The binder covered a patch of helix and loop on the target, a DUF2089 domain-containing protein from the Terrabacteria group. The helices offered aromatic and aliphatic side chains interspersed with asparagines, while a loop added an aspartate and neighbouring serines.

The target sequence was: MKSDWIFNLDDNEIAFIKQFILSSGSLKSMANYYDSSYHIIRNNLNQLIEKVKLMEVDEDPYVKFIKSLALQDKYDYETTKKLIDKYNERRQANE

The binder began as this nanobody: QVQLVESGGGVVQPGRSLRLSCAASGFLVIIKSSGWYRQAPGKQRELVASIRDRDGSTYYADSVKGRFTISRDNSKNTMYLQMNSLKPEDTAVYYCAKLVRYFDGSTYYVWGQGTQVTVSS

Folding the sequences together gives this model.
Amino acid sequence: MKSDWIFNLDDNEIAFIKQFILSSGSLKSMANYYDSSYHIIRNNLNQLIEKVKLMEVDEDPYVKFIKSLALQDKYDYETTKKLIDKYNERRQANE
Amino acid sequence: QVQLVESGGGVVQPGRSLRLSCAASGFLVIIKSSGWYRQAPGKQRELVASIRDRDGSTYYADSVKGRFTISRDNSKNTMYLQMNSLKPEDTAVYYCAKLVRYFDGSTYYVWGQGTQVTVSS
């Protein structure tokens, strides 16, 4: 079964993932490869993880709409998560 | 994509202070250096202040040394330029810029849209 998340990644994001695999998941090795620091690589990985989480399939039409706006760069991913979390809290409280 | 948005510009009297902010958004990049540039009408864009991401070392143009301070707040992805003792000669559009390396190996400068600073009586 094909996942939508991989088709929404650009070449830069794919390059990061490829190097992560080539480094056997070692962020220290990635930091050395990019002449950078572990902390910088860790932060970039965390942000990519959050982007991938937003691309997970969700059947709720409102959540799907908000995610589509984030993918169009109308909202940052942190703001999008807050909107979705708040909507889900309100929906669950009314059930 | 990395996007930079400046704020804090305005019109002030000589001798007063302004603080410019540069909010960065976007991810999956390595910031190599960050800086403030300015361009007065009819003049070339010039570097005002910069900070190297790796070691935090700073540079200031001679015309602003002792009056301007570059700083950053990494928790907010924001860079600042504190401009004290402003002079009419400081009147310009101020731009923030970052030298950005992508994970595919490419390196580019990314620029903000600019914010106007006018120092006049």
């Amino acid at each position: 079964m094909k996942s939508d998340w991989i088709f929404n990644l650009d070449d830069n994001e794919i390059a990061f993932i490829k190097q992560f695999i080539l480094s056997s998941g070692s962020l220290k090795s990635m930091a050395n490869y990019y002449d950078s620091s572990y902390h910088i690589i860790r932060n970039n990985l965390n942000q990519l993880i959050e982007k991938v989480k937003l691309m997970e399939v969700d059947e709720d039409p409102y959540v799907k709409f908000i995610k589509s706006l984030a993918l169009q760069d109308k909202y940052d991913y942190e703001t999008t998560k807050k909107l979705i979390d708040k909507y889900n809290e309100r929906r669950q409280a009314n059930e | 994509q990395v996007q930079l948005v400046e704020s804090g510009g305005g019109v002030v009297q000589p001798g007063r202070s302004l603080r410019l902010s540069c909010a960065a958004s976007g991810f999956l990049v390595i910031i190599k250096s960050s800086g403030w540039y300015r361009q007065a009408p009819g003049k070339q864009r010039e570097l005002v202040a910069s900070i190297r991401d790796r070691d935090g070392s700073t540079y200031y143009a001679d015309s602003v040394k002792g009056r301007f301070t570059i700083s950053r707040d990494n928790s907010k992805n924001t860079m600042y330029l504190q401009m004290n003792s402003l002079k009419p000669e400081d009147t310009a559009v101020y731009y923030c810029a970052k030298l950005v390396r992508y994970f595919d190996g490419s390196t580019y400068y990314v620029w903000g849209q600019g914010t106007q600073v006018t120092v006049s009586s």

All structures and shifts in binding were computed, not measured. Numbering runs sequentially along each chain, without an antibody scheme. Each mutant was made from the parent, the best binder up to that point, by changes in its binding loops, CDR1, CDR2 and CDR3.

L28N replaced a CDR1 leucine that lay against target E13, F16, N44 and L48 and made backbone hydrogen bonds to N12 and N44. In the prediction, the change appeared detrimental to binding and was dropped. No reliable pose emerged, though lost hydrophobic contact was a plausible cost in this parent.

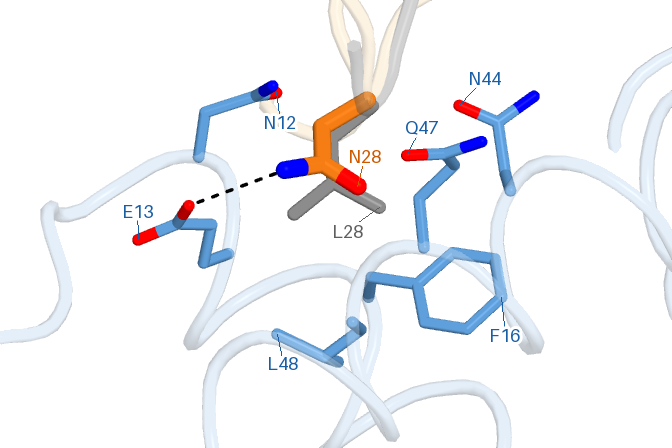
L28N near target N12, E13, F16, N44 and L48, with the old side chain gray, the new one orange and target residues blue. These views use one predicted model apiece and draw its polar contacts as dashes; a bond that most other predictions lack is treated as absent in the text.

F27S+Y102H+F103M altered three aromatics. Binder F27 had touched target Q47 and K51, Y102 had touched target N12, and F103 had nestled among target N12, F16, Y34, I41 and N44. Predicted affinity went sharply down, so the parent stayed. The mutant could not be placed with confidence; lost aromatic surface may have mattered, but no single change could be blamed.

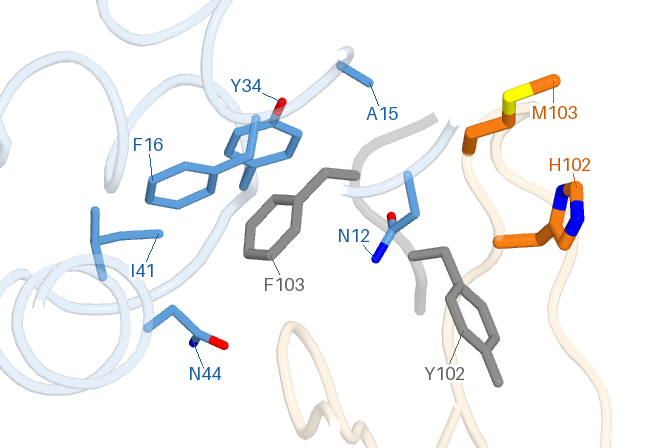
F103M+Y102H laid onto the parent's pose, near target N12, F16, Y34, I41 and N44.

R54Y exchanged a CDR2 arginine that formed a salt bridge with target D35. Had it been adopted, the target would have been held about equally tightly, according to the prediction. The tyrosine found no lasting contact, suggesting that this charge pair contributed little, as is common when water competes for both partners.

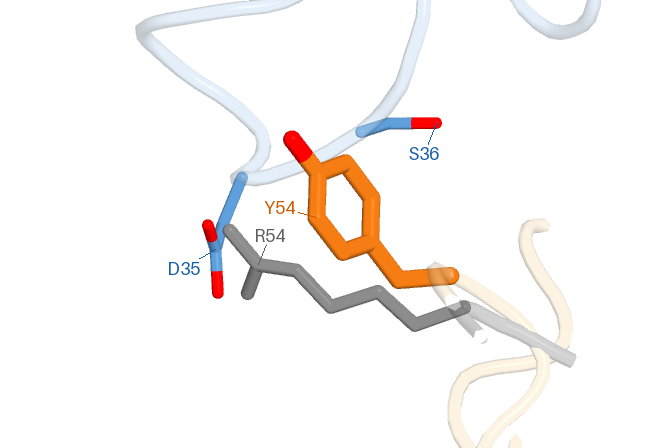
R54Y beside target D35 and S36.

I30S put serine in place of a CDR1 isoleucine resting on target Y34 and S36. The takeaway was that predicted binding deteriorated greatly, and the parent was kept. There was no trustworthy pose, but a small polar group probably could not cover the target's tyrosine ring as isoleucine had.

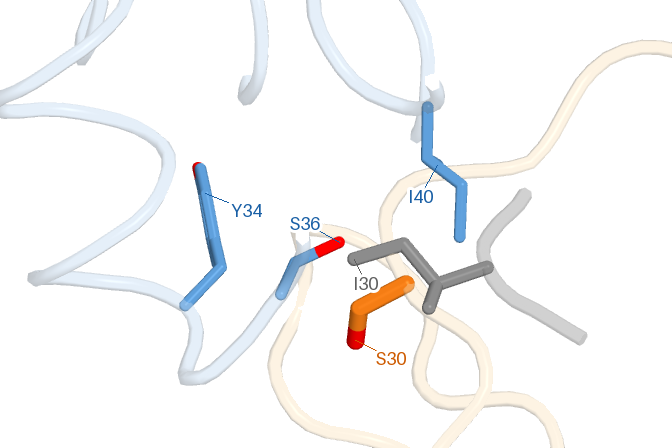
I30S beside target Y34, S36 and I40.

Y102S changed the CDR3 tyrosine that leaned on target N12. It appeared harmful to computed binding and was set aside. The pose was uncertain, but the result suggested that the ring supplied useful contact or helped shape the loop.

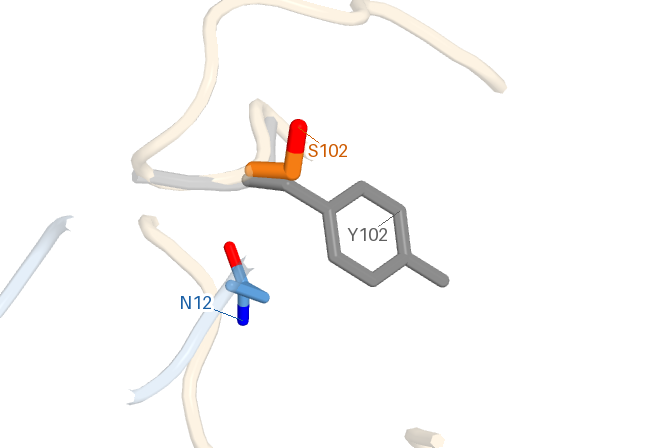
Y102S beside target N12.

D104Y replaced a CDR3 aspartate that only grazed target N12 and A15. Predicted affinity went down, leaving the parent in place. No convincing complex emerged, and one possible reading was that a large ring fitted poorly here.

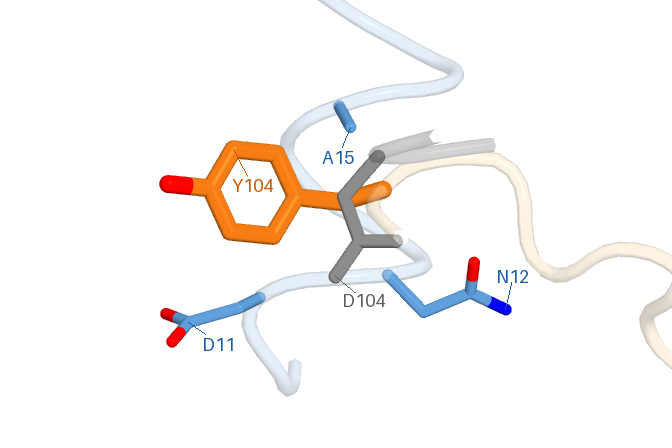
D104Y near target D11, N12 and A15.

L28N+D53E+D104G reached into all three loops. Binder L28 had contacted the target patch around F16 and L48, D53 had no stable partner, and D104 had skimmed target N12 and A15. With these changes the target was predicted to be held more tightly, and the mutant became the parent.

Binder N28 kept the backbone bonds and added a hydrogen bond to target E13. The longer E53 reached target S36, S37 and I40, hydrogen bonding to S37, while G104 still made only light contact. Binder I31 engaged target S36 and I40, and binder R52 formed a salt bridge with target D35, whose backbone lost its bond to binder K32. This broader grip on the target loop may have explained the gain, but no change could take sole credit. L28N had been unfavorable alone, so its companions either outweighed or altered its effect.

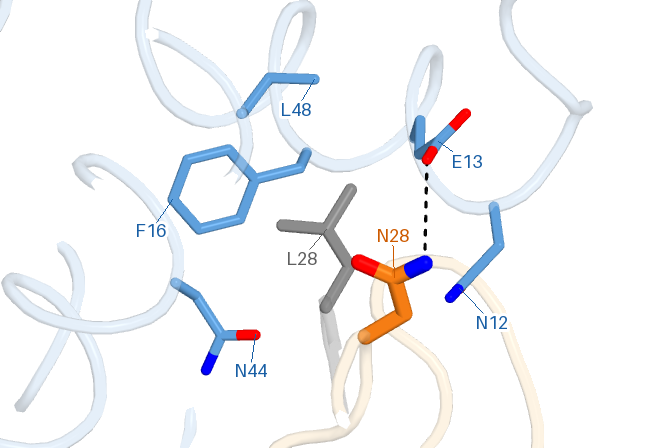
L28N among target N12, E13, F16, N44 and L48.

I30T+I31M+G104R changed binder I30, which lay on target Y34; I31, which held target S36 and I40; and G104, which brushed target N12 and A15. The upshot was far poorer predicted binding, and the parent stayed. No dependable pose emerged. A polar residue at position 30 was suspect after I30S, though the other changes could have contributed.

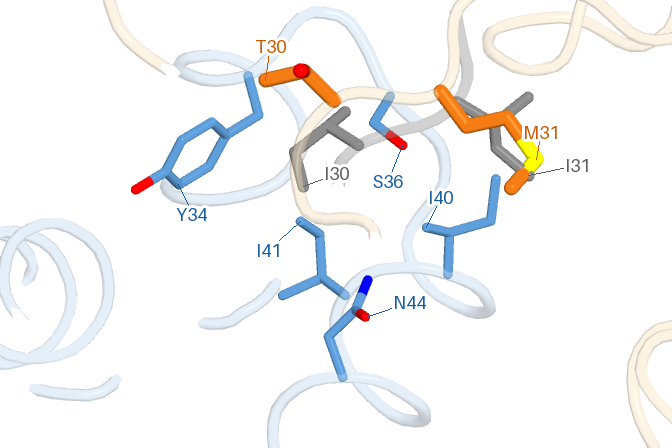
I30T+I31M near target Y34, S36, I40, I41 and N44.

F27P replaced the CDR1 phenylalanine lying against target Q47. It appeared severely detrimental to modelled binding and was discarded. Proline made no steady contact, and binder N28 swung from target N12 and E13 toward N43, N44 and Q47. Proline's constrained backbone probably redirected the loop, besides removing the aromatic contact.

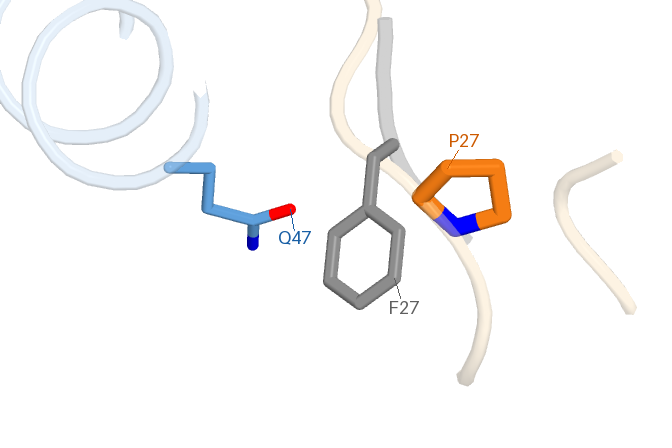
F27P beside target Q47.

N28L+F103Y+G104D restored two starting residues and added a hydroxyl to a ring. Binder N28 had bonded to target N12, E13 and N44, F103 had sat by target F16 and Y34, and G104 had grazed target N12 and A15. Computed affinity fell steeply, and the parent was retained.

Binder L28 regained target L48, Y103 hydrogen bonded to target N44, and D104 made a backbone bond to target N12. Binder K32 recovered its bond to target D35, while I31 lost its bond to target S36. These contacts did not readily explain so large a loss, and they showed that new hydrogen bonds need not improve a design.

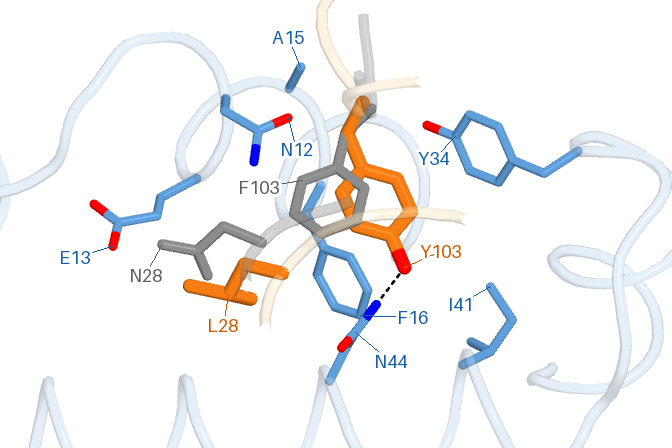
F103Y+N28L among target N12, E13, F16, Y34 and N44.

F27T+R101N+F103Q altered binder F27, next to target Q47; R101, on target Y34; and F103, against target N12, A15, F16, Y34 and N44. Adopting it would have meant a much weaker predicted hold. Binder T27 and Q103 scarcely reached the target, although N101 bonded to the backbone of target Y34 and binder I30 picked up target F16, I41 and N44. Those gains apparently could not replace the aromatic contacts.

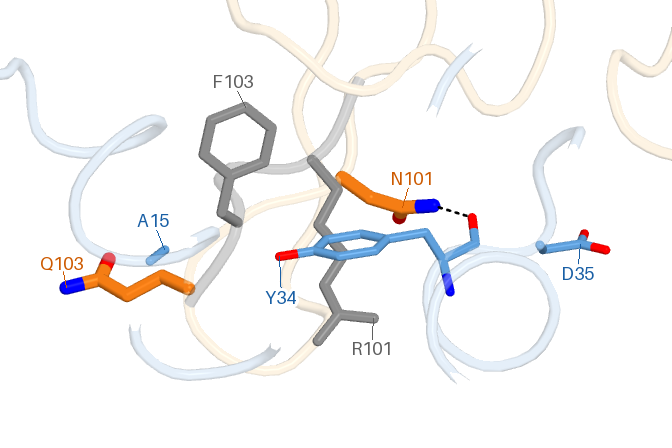
F103Q+R101N near target A15, Y34 and D35, with the parent laid onto the new pose.

R52S+R101W+Y102W changed the binder's R52, salt bridged to target D35, along with R101 and Y102, which touched target Y34 and N12 respectively. Here predicted binding deteriorated greatly, so nothing was kept. Without a credible pose, the lost charge pair could not be separated from possible crowding by the tryptophans.

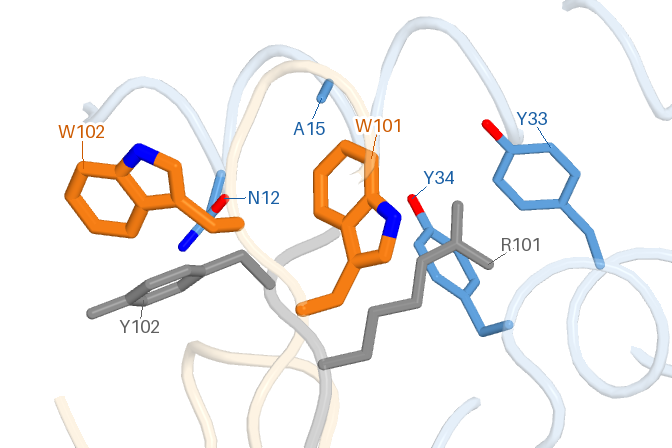
R101W+Y102W near target N12, A15, Y33 and Y34.

R101M substituted the CDR3 arginine lying along target Y34. It appeared inconsequential for predicted binding, and the parent stayed. Methionine lay against the same ring, suggesting that this contact did not need a positive charge.

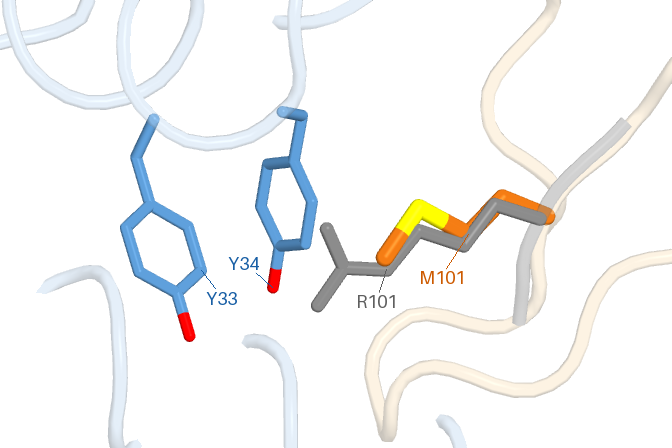
R101M beside target Y33 and Y34.

I31L changed a CDR1 residue that touched target I40 and made a backbone hydrogen bond to target S36. Predicted affinity stayed essentially flat, and isoleucine was retained. Leucine preserved both interactions, so the branching of this hydrophobic side chain seemed unimportant.

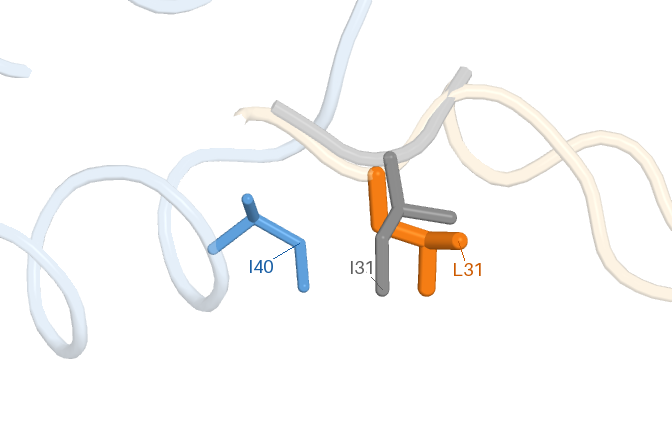
I31L beside target I40.

I30H replaced the isoleucine on target Y34 with histidine. Had it been adopted, the target was expected to be held more weakly. Histidine still touched that ring, but the pose shifted: binder G26 bonded to target Q47 and F27 met target E13 and F16, while binder N28 and I31 lost bonds to target N12, E13 and S36. As with serine, a more polar residue seemed a poor substitute here.

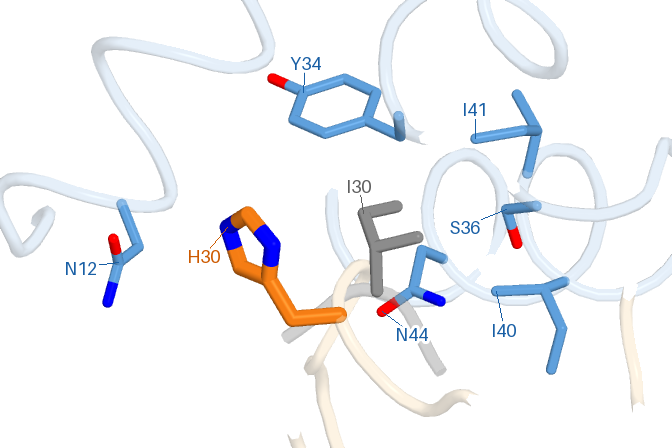
I30H near target Y34, S36, I40, I41 and N44.

V29H+R54H+F103S changed binder V29, backbone bonded to target N44; R54, paired with target D35; and F103, seated by target F16 and Y34. The takeaway was a large decline in computed binding, and the parent stood. The pose was unresolved. Losing the phenylalanine ring was a likely contributor, but its effect was not isolated.

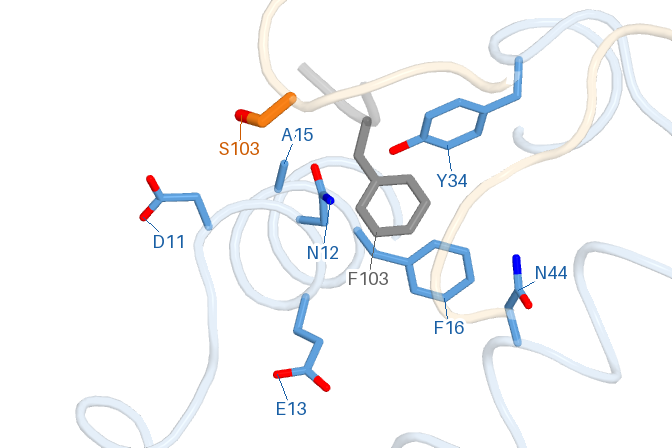
F103S near target N12, A15, F16, Y34 and N44.

R101Q put glutamine in place of the arginine resting on target Y34. It appeared beneficial to predicted binding, and this mutant became the parent. Glutamine touched the same tyrosine, so that contact did not explain the gain. Since methionine had also removed the charge without benefit, the compact polar amide may have suited the surroundings better.

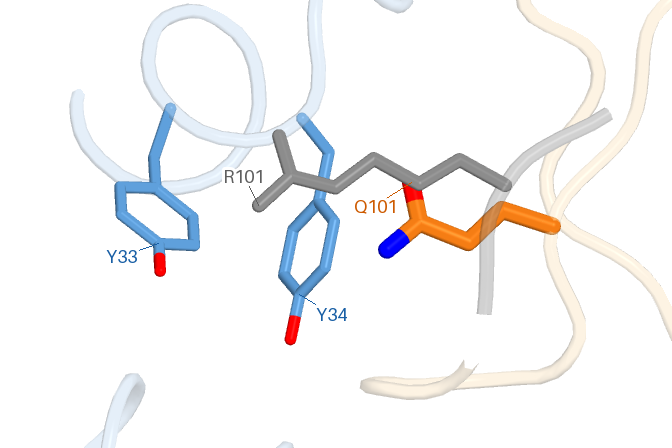
R101Q beside target Y33 and Y34.

G104Y changed a glycine that now shared a backbone-to-backbone hydrogen bond with target N12. Modelled affinity dropped, and glycine stayed. Tyrosine leaned on target N12 without that bond, while binder F27 gained contact with target Q47. Together with D104Y, this suggested that a bulky ring hindered the loop's close approach.

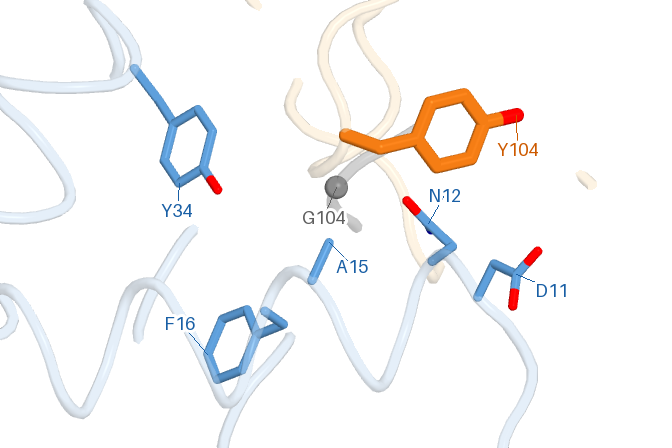
G104Y near target D11, N12, A15, F16 and Y34.

G105N replaced the adjacent CDR3 glycine, which only brushed target N12. The target was predicted to be held far more weakly, and the change was not adopted. Asparagine found no stable partner. So faint a lost contact hardly explained the result; perhaps the loop needed a backbone shape that glycine adopts most easily.

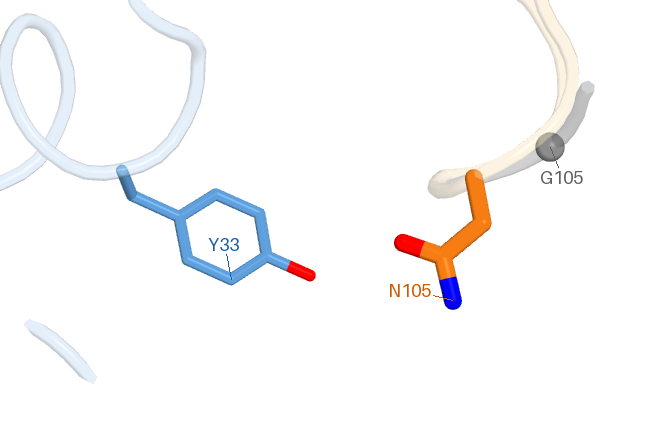
G105N near target Y33, with the parent laid onto the new pose.

The best design overall carried L28N+D53E+R101Q+D104G. It was predicted to bind far better than the starting nanobody, with moderate confidence in its modelled interface.

Its sequence was: QVQLVESGGGVVQPGRSLRLSCAASGFNVIIKSSGWYRQAPGKQRELVASIRERDGSTYYADSVKGRFTISRDNSKNTMYLQMNSLKPEDTAVYYCAKLVQYFGGSTYYVWGQGTQVTVSS

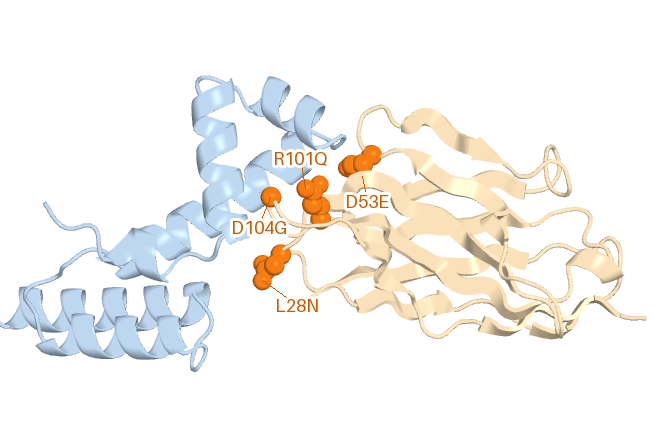
The whole final complex, with the target pale blue, the binder pale orange and side chains differing from the start as orange spheres.

The predictions favored hydrophobic side chains against the target's helices. In the final model, binder I30 covered target F16, Y34, I40 and I41, while binder F103 lay against target N12, E13, F16, N44 and L48. Every mutant lacking F103 fared far worse, though each carried other changes. Binder position 31 accepted isoleucine or leucine against target I40, and the backbone bonds of positions 29 and 31 reached target N44 and S36.

Around that core, the favored design used polar groups: binder E53 bonded to target S37, R52 paired with target D35, Q101 rested on target Y34, and Y102 bonded to target D10 and E13. Binder N28, E53 and G104 were supported as a set, whereas Q101 helped on its own. The predictions also favored glycine at binder positions 104 and 105, probably for close approach to target N12 and for loop shape. They argued against polar replacements at binder position 30, proline at 27, serine at 102 and a bulky ring at 104.